The target is a bacterial DUF4258 domain-containing protein.

Target sequence: MKSGMSREQVRSILRNPDLSTVAVLPKSPFFGPQESLVHFLKPGTSFEEWQYTDGGTIYLVWFCGAKEEPRESWRVVTKFSYPKGVVF

Starting nanobody binder, numbered sequentially along its chain: QVQLQESGGGLVQAGGSLRLSCKASGIIVSEVWMTWYRQAPGKERELVALISLFGRTITVDSVKGRFTISRDNVQNTVYLEMNNLKPEDTAVYYCNARDVRRDAEYWGQGTQVTVSS

A model of the two together, with the target as the first chain:
Amino acid sequence: MKSGMSREQVRSILRNPDLSTVAVLPKSPFFGPQESLVHFLKPGTSFEEWQYTDGGTIYLVWFCGAKEEPRESWRVVTKFSYPKGVVF
Amino acid sequence: QVQLQESGGGLVQAGGSLRLSCKASGIIVSEVWMTWYRQAPGKERELVALISLFGRTITVDSVKGRFTISRDNVQNTVYLEMNNLKPEDTAVYYCNARDVRRDAEYWGQGTQVTVSS
Repeated sequence: MKSGMSREQVRSILRNPDLSTVAVLPKSPFFGPQESLVHFLKPGTSFEEWQYTDGGTIYLVWFCGAKEEPRESWRVVTKFSYPKGVVF
Repeated sequence: QVQLQESGGGLVQAGGSLRLSCKASGIIVSEVWMTWYRQAPGKERELVALISLFGRTITVDSVKGRFTISRDNVQNTVYLEMNNLKPEDTAVYYCNARDVRRDAEYWGQGTQVTVSS
């Protein structure tokens, strides 16, 4: 699973996400795994986050596209993981 | 090429203090996720503390209030200050860098911390 993958490609490699959320990247500074997105997205950009829990680890995959694009065509921006039990 | 070098480990009595250092080269510590892990013999490696890109910190419950992670951007170094050490803190401590732009993860060689009762 890598940058530029479609939603269908991620599902075929992994599975349906355990949780899916749409959010807006806040202005800096803030705290959370979504800090990983500040290298890629401007504040105010919408993104979709897929969450997986596997083997005691939480995995996050983030999708984004152009403002005019439908969400179905959004692509992987980046990913992150951290141990279950870490609370941001 | 990226290198992480831990130092500051050693033998200390229970209740004592140590400060670990992680000197980085090839990356900038404020542009990546920096994390301390530890691994005791026969156990899985576990996250101890992390510092985010914006400088916010997390420590796990078992060390909360005793360990503090910090960062010096001028020296390009991350620290783990460990106070009120217990024998169960005995482990090899590893510095870890996660660079989401490169989709890469880097590990140091580790530094041994041994806490005697």

Every structure and change in binding described here is a computed prediction, not a measurement.

Does F54Y hurt the nanobody's binding? No, predicted binding is essentially unchanged. In the binder's CDR2 loop, F54 rests against target residues S28, P29, F30, E35 and V38, and its backbone forms a hydrogen bond with E35. Tyrosine keeps the aromatic ring and all of these contacts, while its added hydroxyl finds no partner on the target. The starting design remains the current lead.

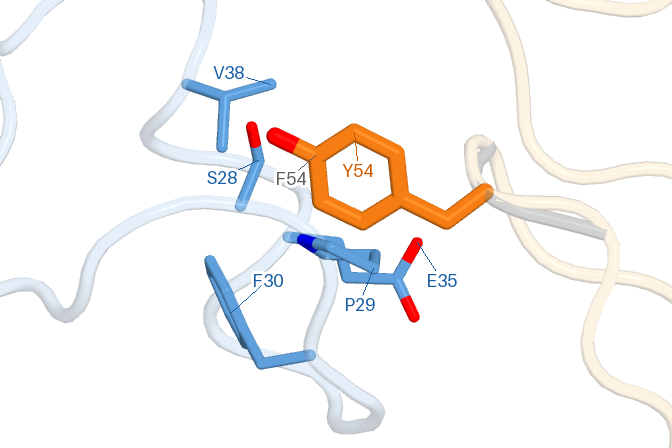
F54Y is shown with the old side chain in gray, the new one in orange, and target residues S28, P29, F30, E35 and V38 in blue. Only one of the repeated predictions is pictured each time, with dashes for its possible hydrogen bonds; a bond that most other predictions lack is treated as absent in the text.

In the computational model, does F54L tighten or loosen the complex? Neither; it holds about as well as before. Leucine keeps the contacts with target F30 and E35 but no longer reaches S28, P29 or V38. Binder E31 and L53 also lose touch with target H39, while binder R101 picks up target F40. The ring at position 54 appears dispensable, but the mutation is not kept.

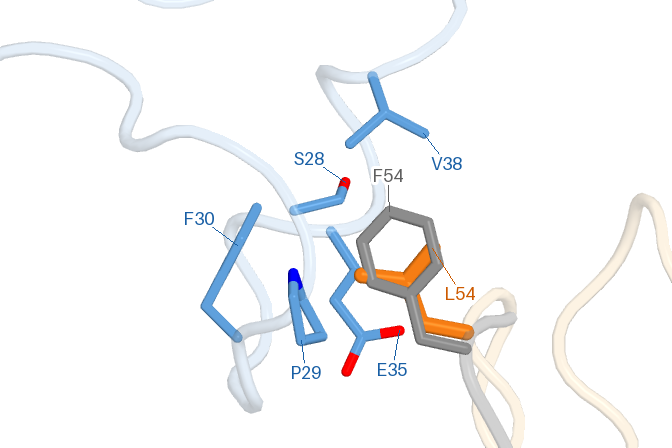
F54L is shown beside target residues S28, P29, F30, E35 and V38.

Assuming the R98M variant were built, would it beat the current lead at binding the target? Probably not; they are predicted to be even, so the lead stands. Binder R98, in CDR3, lies against target F80, and methionine does the same. This suggests that an uncharged chain can supply that contact as well as arginine does.

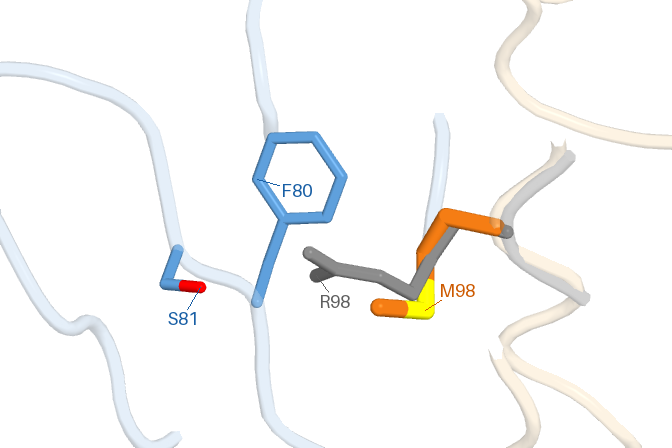
R98M is shown with target residues F80 and S81.

What's the likely effect of L53K? A large loss in predicted binding. Binder L53, in CDR2, sits against target E35 and H39, with a backbone hydrogen bond to E35. Lysine retains these contacts and adds a bond to the E35 backbone. Binder E31 loses its backbone bond to target H39, but that also happens harmlessly with F54L. The contacts therefore explain little; perhaps the site favors a nonpolar side chain, which sheds water more easily. Leucine stays.

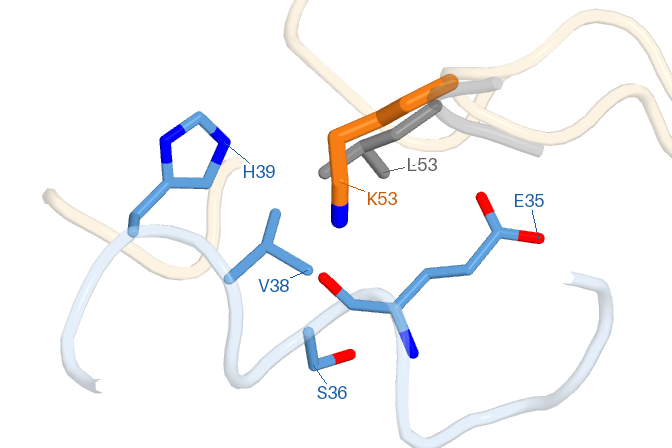
L53K is shown near target residues E35, S36, V38 and H39.

Does L53S hurt binding? Yes, predicted binding falls sharply, and the variant is dropped. Leucine lies against target E35 and H39, whereas the serine variant cannot be placed reliably on the target, so its contacts are unknown. With both a long charged residue and a small polar one faring badly, hydrophobic bulk seems to matter at binder position 53.

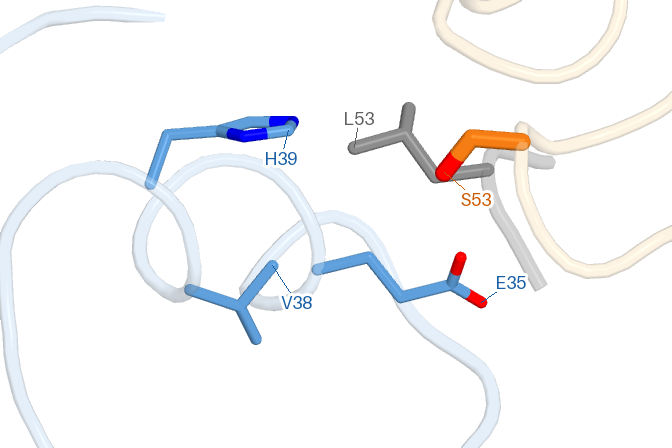
L53S is shown with target residues E35, V38 and H39.

Does S52N+R101P tighten or loosen the modelled complex? It loosens it greatly, and neither mutation is kept. In the current lead, CDR2 residue S52 touches target F31 and hydrogen-bonds to E35, while CDR3 residue R101 leans on target H39. The variant yields no dependable binding arrangement. Asparagine may be too large for serine's place, or proline may distort CDR3, but their effects cannot be separated.

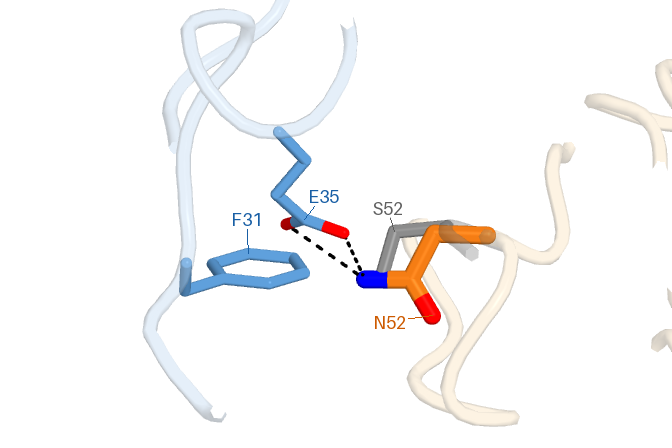
S52N is shown beside target residues F31 and E35.

If the R98Q variant were built, would it outdo the current lead? Most likely, yes; predicted binding improves. Glutamine preserves arginine's contact with target F80, and its amide adds a hydrogen bond to the backbone of target S81. Elsewhere, binder Y37 meets target P83, binder V100 meets target T78, and binder D103 bonds to the backbone of target S3, although binder E31 loses its bond to target H39. The gain may reflect this wider adjustment more than any single bond. R98Q is carried forward.

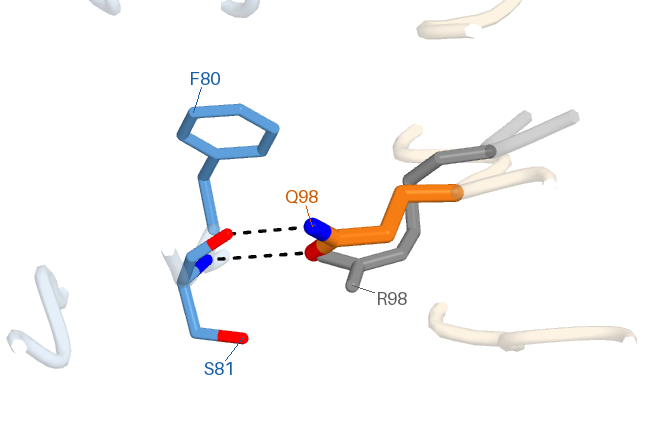
R98Q is shown with target residues F80 and S81.

What is L50I+T57R likely to do? It is predicted to weaken binding. Both positions are in the binder's CDR2, where L50 only grazes target V86 and F88, and T57 only grazes target F31. Isoleucine settles against V86, arginine finds no lasting partner on the target, and binder D103 gains packing against target K79. These contacts do not explain the loss, and this variant alone cannot assign it to either mutation. The current lead is unchanged.

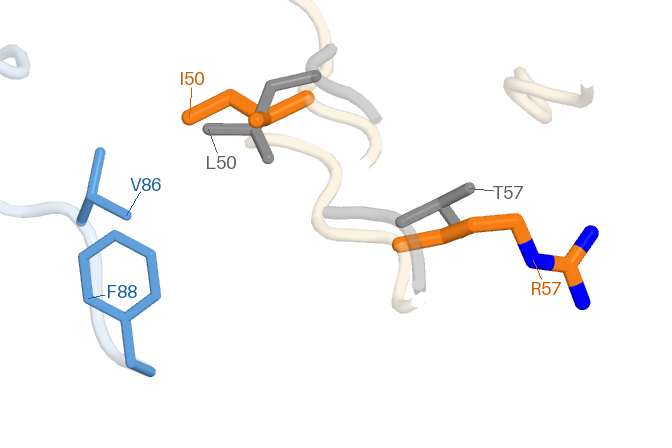
L50I+T57R is shown with target residues V86 and F88.

Does F54G+R56G hurt binding? No, it is predicted to help. Removing these CDR2 side chains gives up the ring's packing on target S28, P29, F30, E35 and V38, and most of arginine's contact with target F31. Binder G54 still bonds to target E35 through its backbone. Binder W33 loses its packing on E35, binder L53 its backbone bond to E35, and binder D103 a hydrogen bond to target T78. Lost contacts cannot account for a gain; possibly glycine's flexibility lets the loop turn with less strain. Neither mutation can be credited alone, and both join R98Q in the current lead.

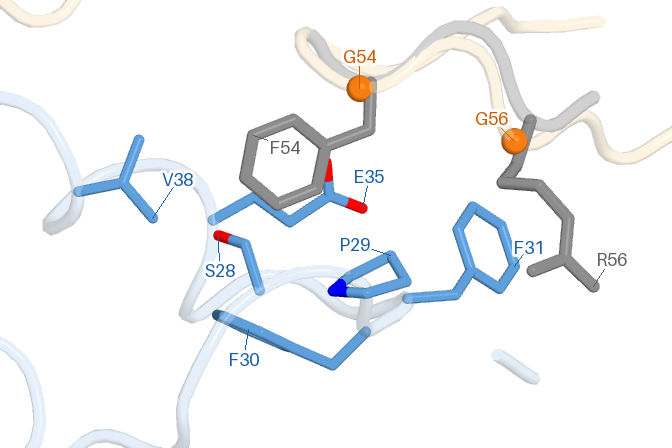
F54G+R56G is shown beside target residues S28, P29, F30, F31, E35 and V38.

In the model, does E31N tighten or loosen the complex? Neither, so the current lead keeps E31. This CDR1 residue has no stable contact with the target at this stage, and asparagine only brushes target H39. Removing a negative charge at the edge of the interface seems to matter little.

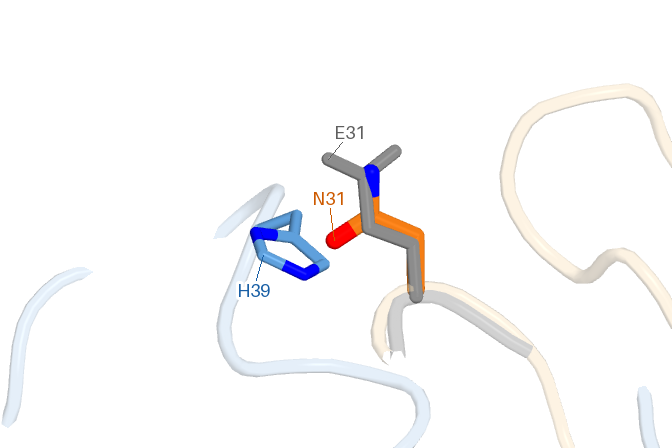
E31N is shown near target residue H39.

Assuming a variant with L50I alone were built, would it beat the current lead? Probably not; predicted binding is about equal. Binder L50 now rests on target F88, and isoleucine trades that for target V86, one hydrophobic contact for another. This hints that the earlier loss with L50I+T57R comes from T57R or the pairing, though CDR2 has changed in between. Leucine is retained.

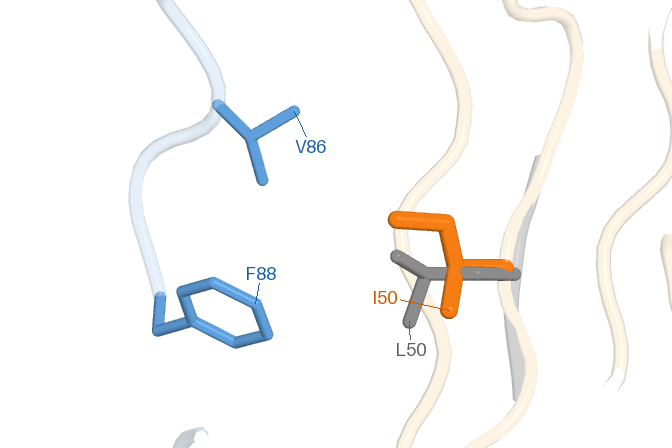
L50I is shown with target residues V86 and F88.

What's the likely effect of the reversal Q98R? No real change in predicted binding, so Q98 stays. Arginine now matches glutamine's contact with target F80 and its bond to the S81 backbone, and adds a further bond to S81. Meanwhile, binder Y37 and V100 lose their packing on target P83 and T78, respectively. Glutamine's earlier advantage apparently depends on the rest of the binder, which now carries the CDR2 glycines.

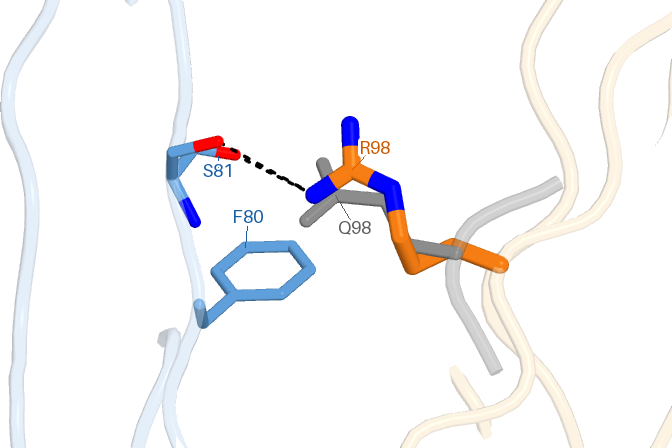
Q98R is shown beside target residues F80 and S81.

Does D103W hurt binding? No, the prediction is that it helps. In CDR3, binder D103 touches target K79, forms a salt bridge with it and hydrogen-bonds to the backbone of target S3. Tryptophan gives up those polar links but spreads across target M1, K2, S3, V76, T78 and K79, while binder V100 gains contact with target F80. Burying a broad ring against this patch plausibly outweighs a salt bridge that must compete with water. D103W joins the current lead.

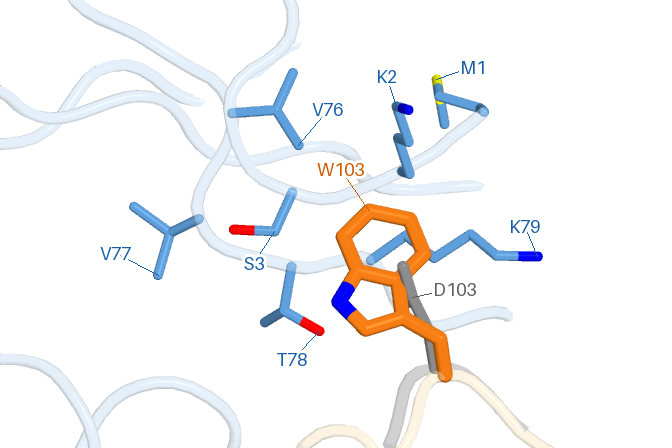
D103W is shown with target residues M1, K2, S3, V76, V77, T78 and K79.

Does Q98N tighten or loosen the computed complex? Neither; it is about as tight, and glutamine is kept. The shorter asparagine still touches target F80 but loses the hydrogen bond to the S81 backbone. Binder Y37 also parts from target P83, and binder V100 from target F80. In this design, none of those lost contacts appears essential.

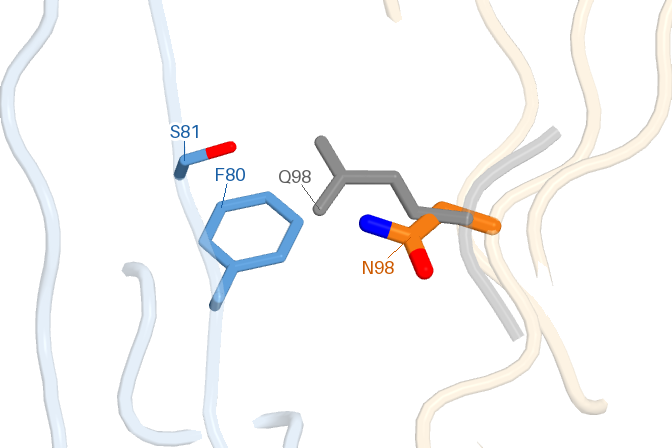
Q98N is shown with target residues F80 and S81.

Were W33Q+Q98V built, would it beat the current lead? Probably not; it is predicted to fall far short. Binder W33, in CDR1, nestles against target G32, P33, F80 and F88 and hydrogen-bonds to S36. Of these, glutamine keeps only F80, adding a bond to the target's S81 backbone, while valine at position 98 keeps F80 and loses its S81 bond. Binder L47 and L50 lose target V86 and F88, respectively, as binder E31 and L53 gain target H39 and binder V100 gains target F40. Since position 98 tolerates other changes, the missing tryptophan is the likelier cause, though neither mutation is tested alone. Both are discarded.

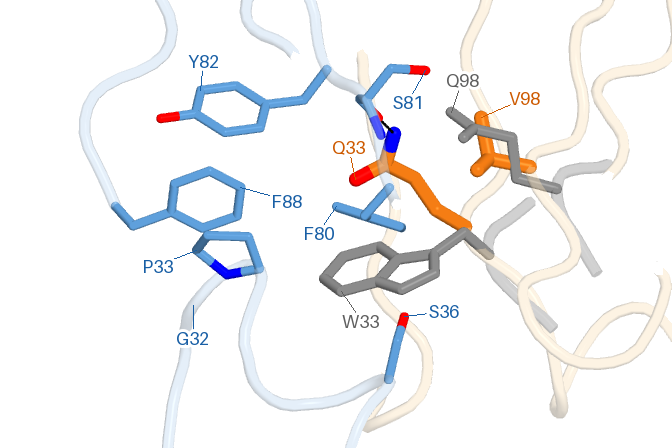
W33Q+Q98V is shown among target residues G32, P33, S36, F80, S81, Y82 and F88.

What's the likely effect of W33V+Q98V? A large drop in predicted binding, so the current lead stands. The variant has no trustworthy placement on the target from which to read new contacts. Valine is hydrophobic, but probably too small to span target G32, P33, F80 and F88 as tryptophan does, and neither new side chain can replace the hydrogen bonds to target S36 and S81. A contribution from Q98V again cannot be excluded.

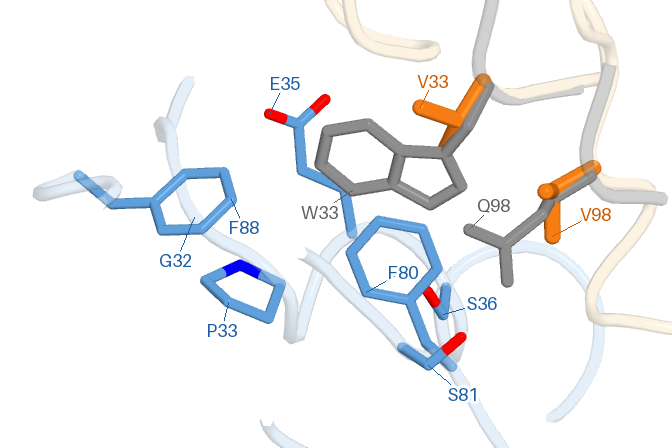
W33V+Q98V is laid onto the earlier design's pose, with target residues G32, P33, E35, S36, F80, S81 and F88.

The best design overall carries F54G+R56G+R98Q+D103W. It is predicted to bind far better than the starting nanobody, and its interface is modelled with confidence.

Final sequence: QVQLQESGGGLVQAGGSLRLSCKASGIIVSEVWMTWYRQAPGKERELVALISLGGGTITVDSVKGRFTISRDNVQNTVYLEMNNLKPEDTAVYYCNAQDVRRWAEYWGQGTQVTVSS

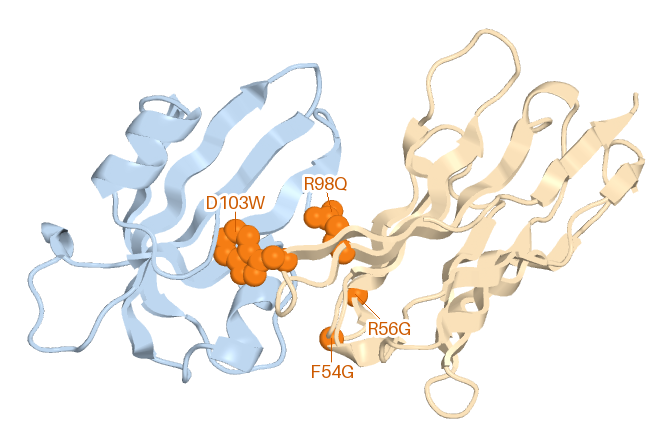
The whole final complex is shown with the target in pale blue, the binder in pale orange, and the side chains that differ from the start as orange spheres.

Against this target, the predictions favor broad aromatic side chains at binder positions 33 and 103. W33 covers target G32, P33, F80 and F88, while W103 covers the target's first residues together with V76, T78 and K79. Binder Y37, L47, L50 and I58 supply largely hydrophobic packing across target F31, P83, V86 and F88. Binder S52 and the G54 backbone hydrogen-bond to target E35, binder V100 lies against target S36, T78 and F80, and binder R101 rests on target H39 and F40.

At binder position 98, the predictions favor a side chain that reaches target F80, with glutamine ahead in one setting and matched by arginine or asparagine in others. In CDR2, they prefer glycines at 54 and 56 together over the original bulky pair, despite the contacts given up. They argue against lysine or serine in place of L53, and against the combinations S52N+R101P, L50I+T57R, and a smaller residue at 33 alongside Q98V.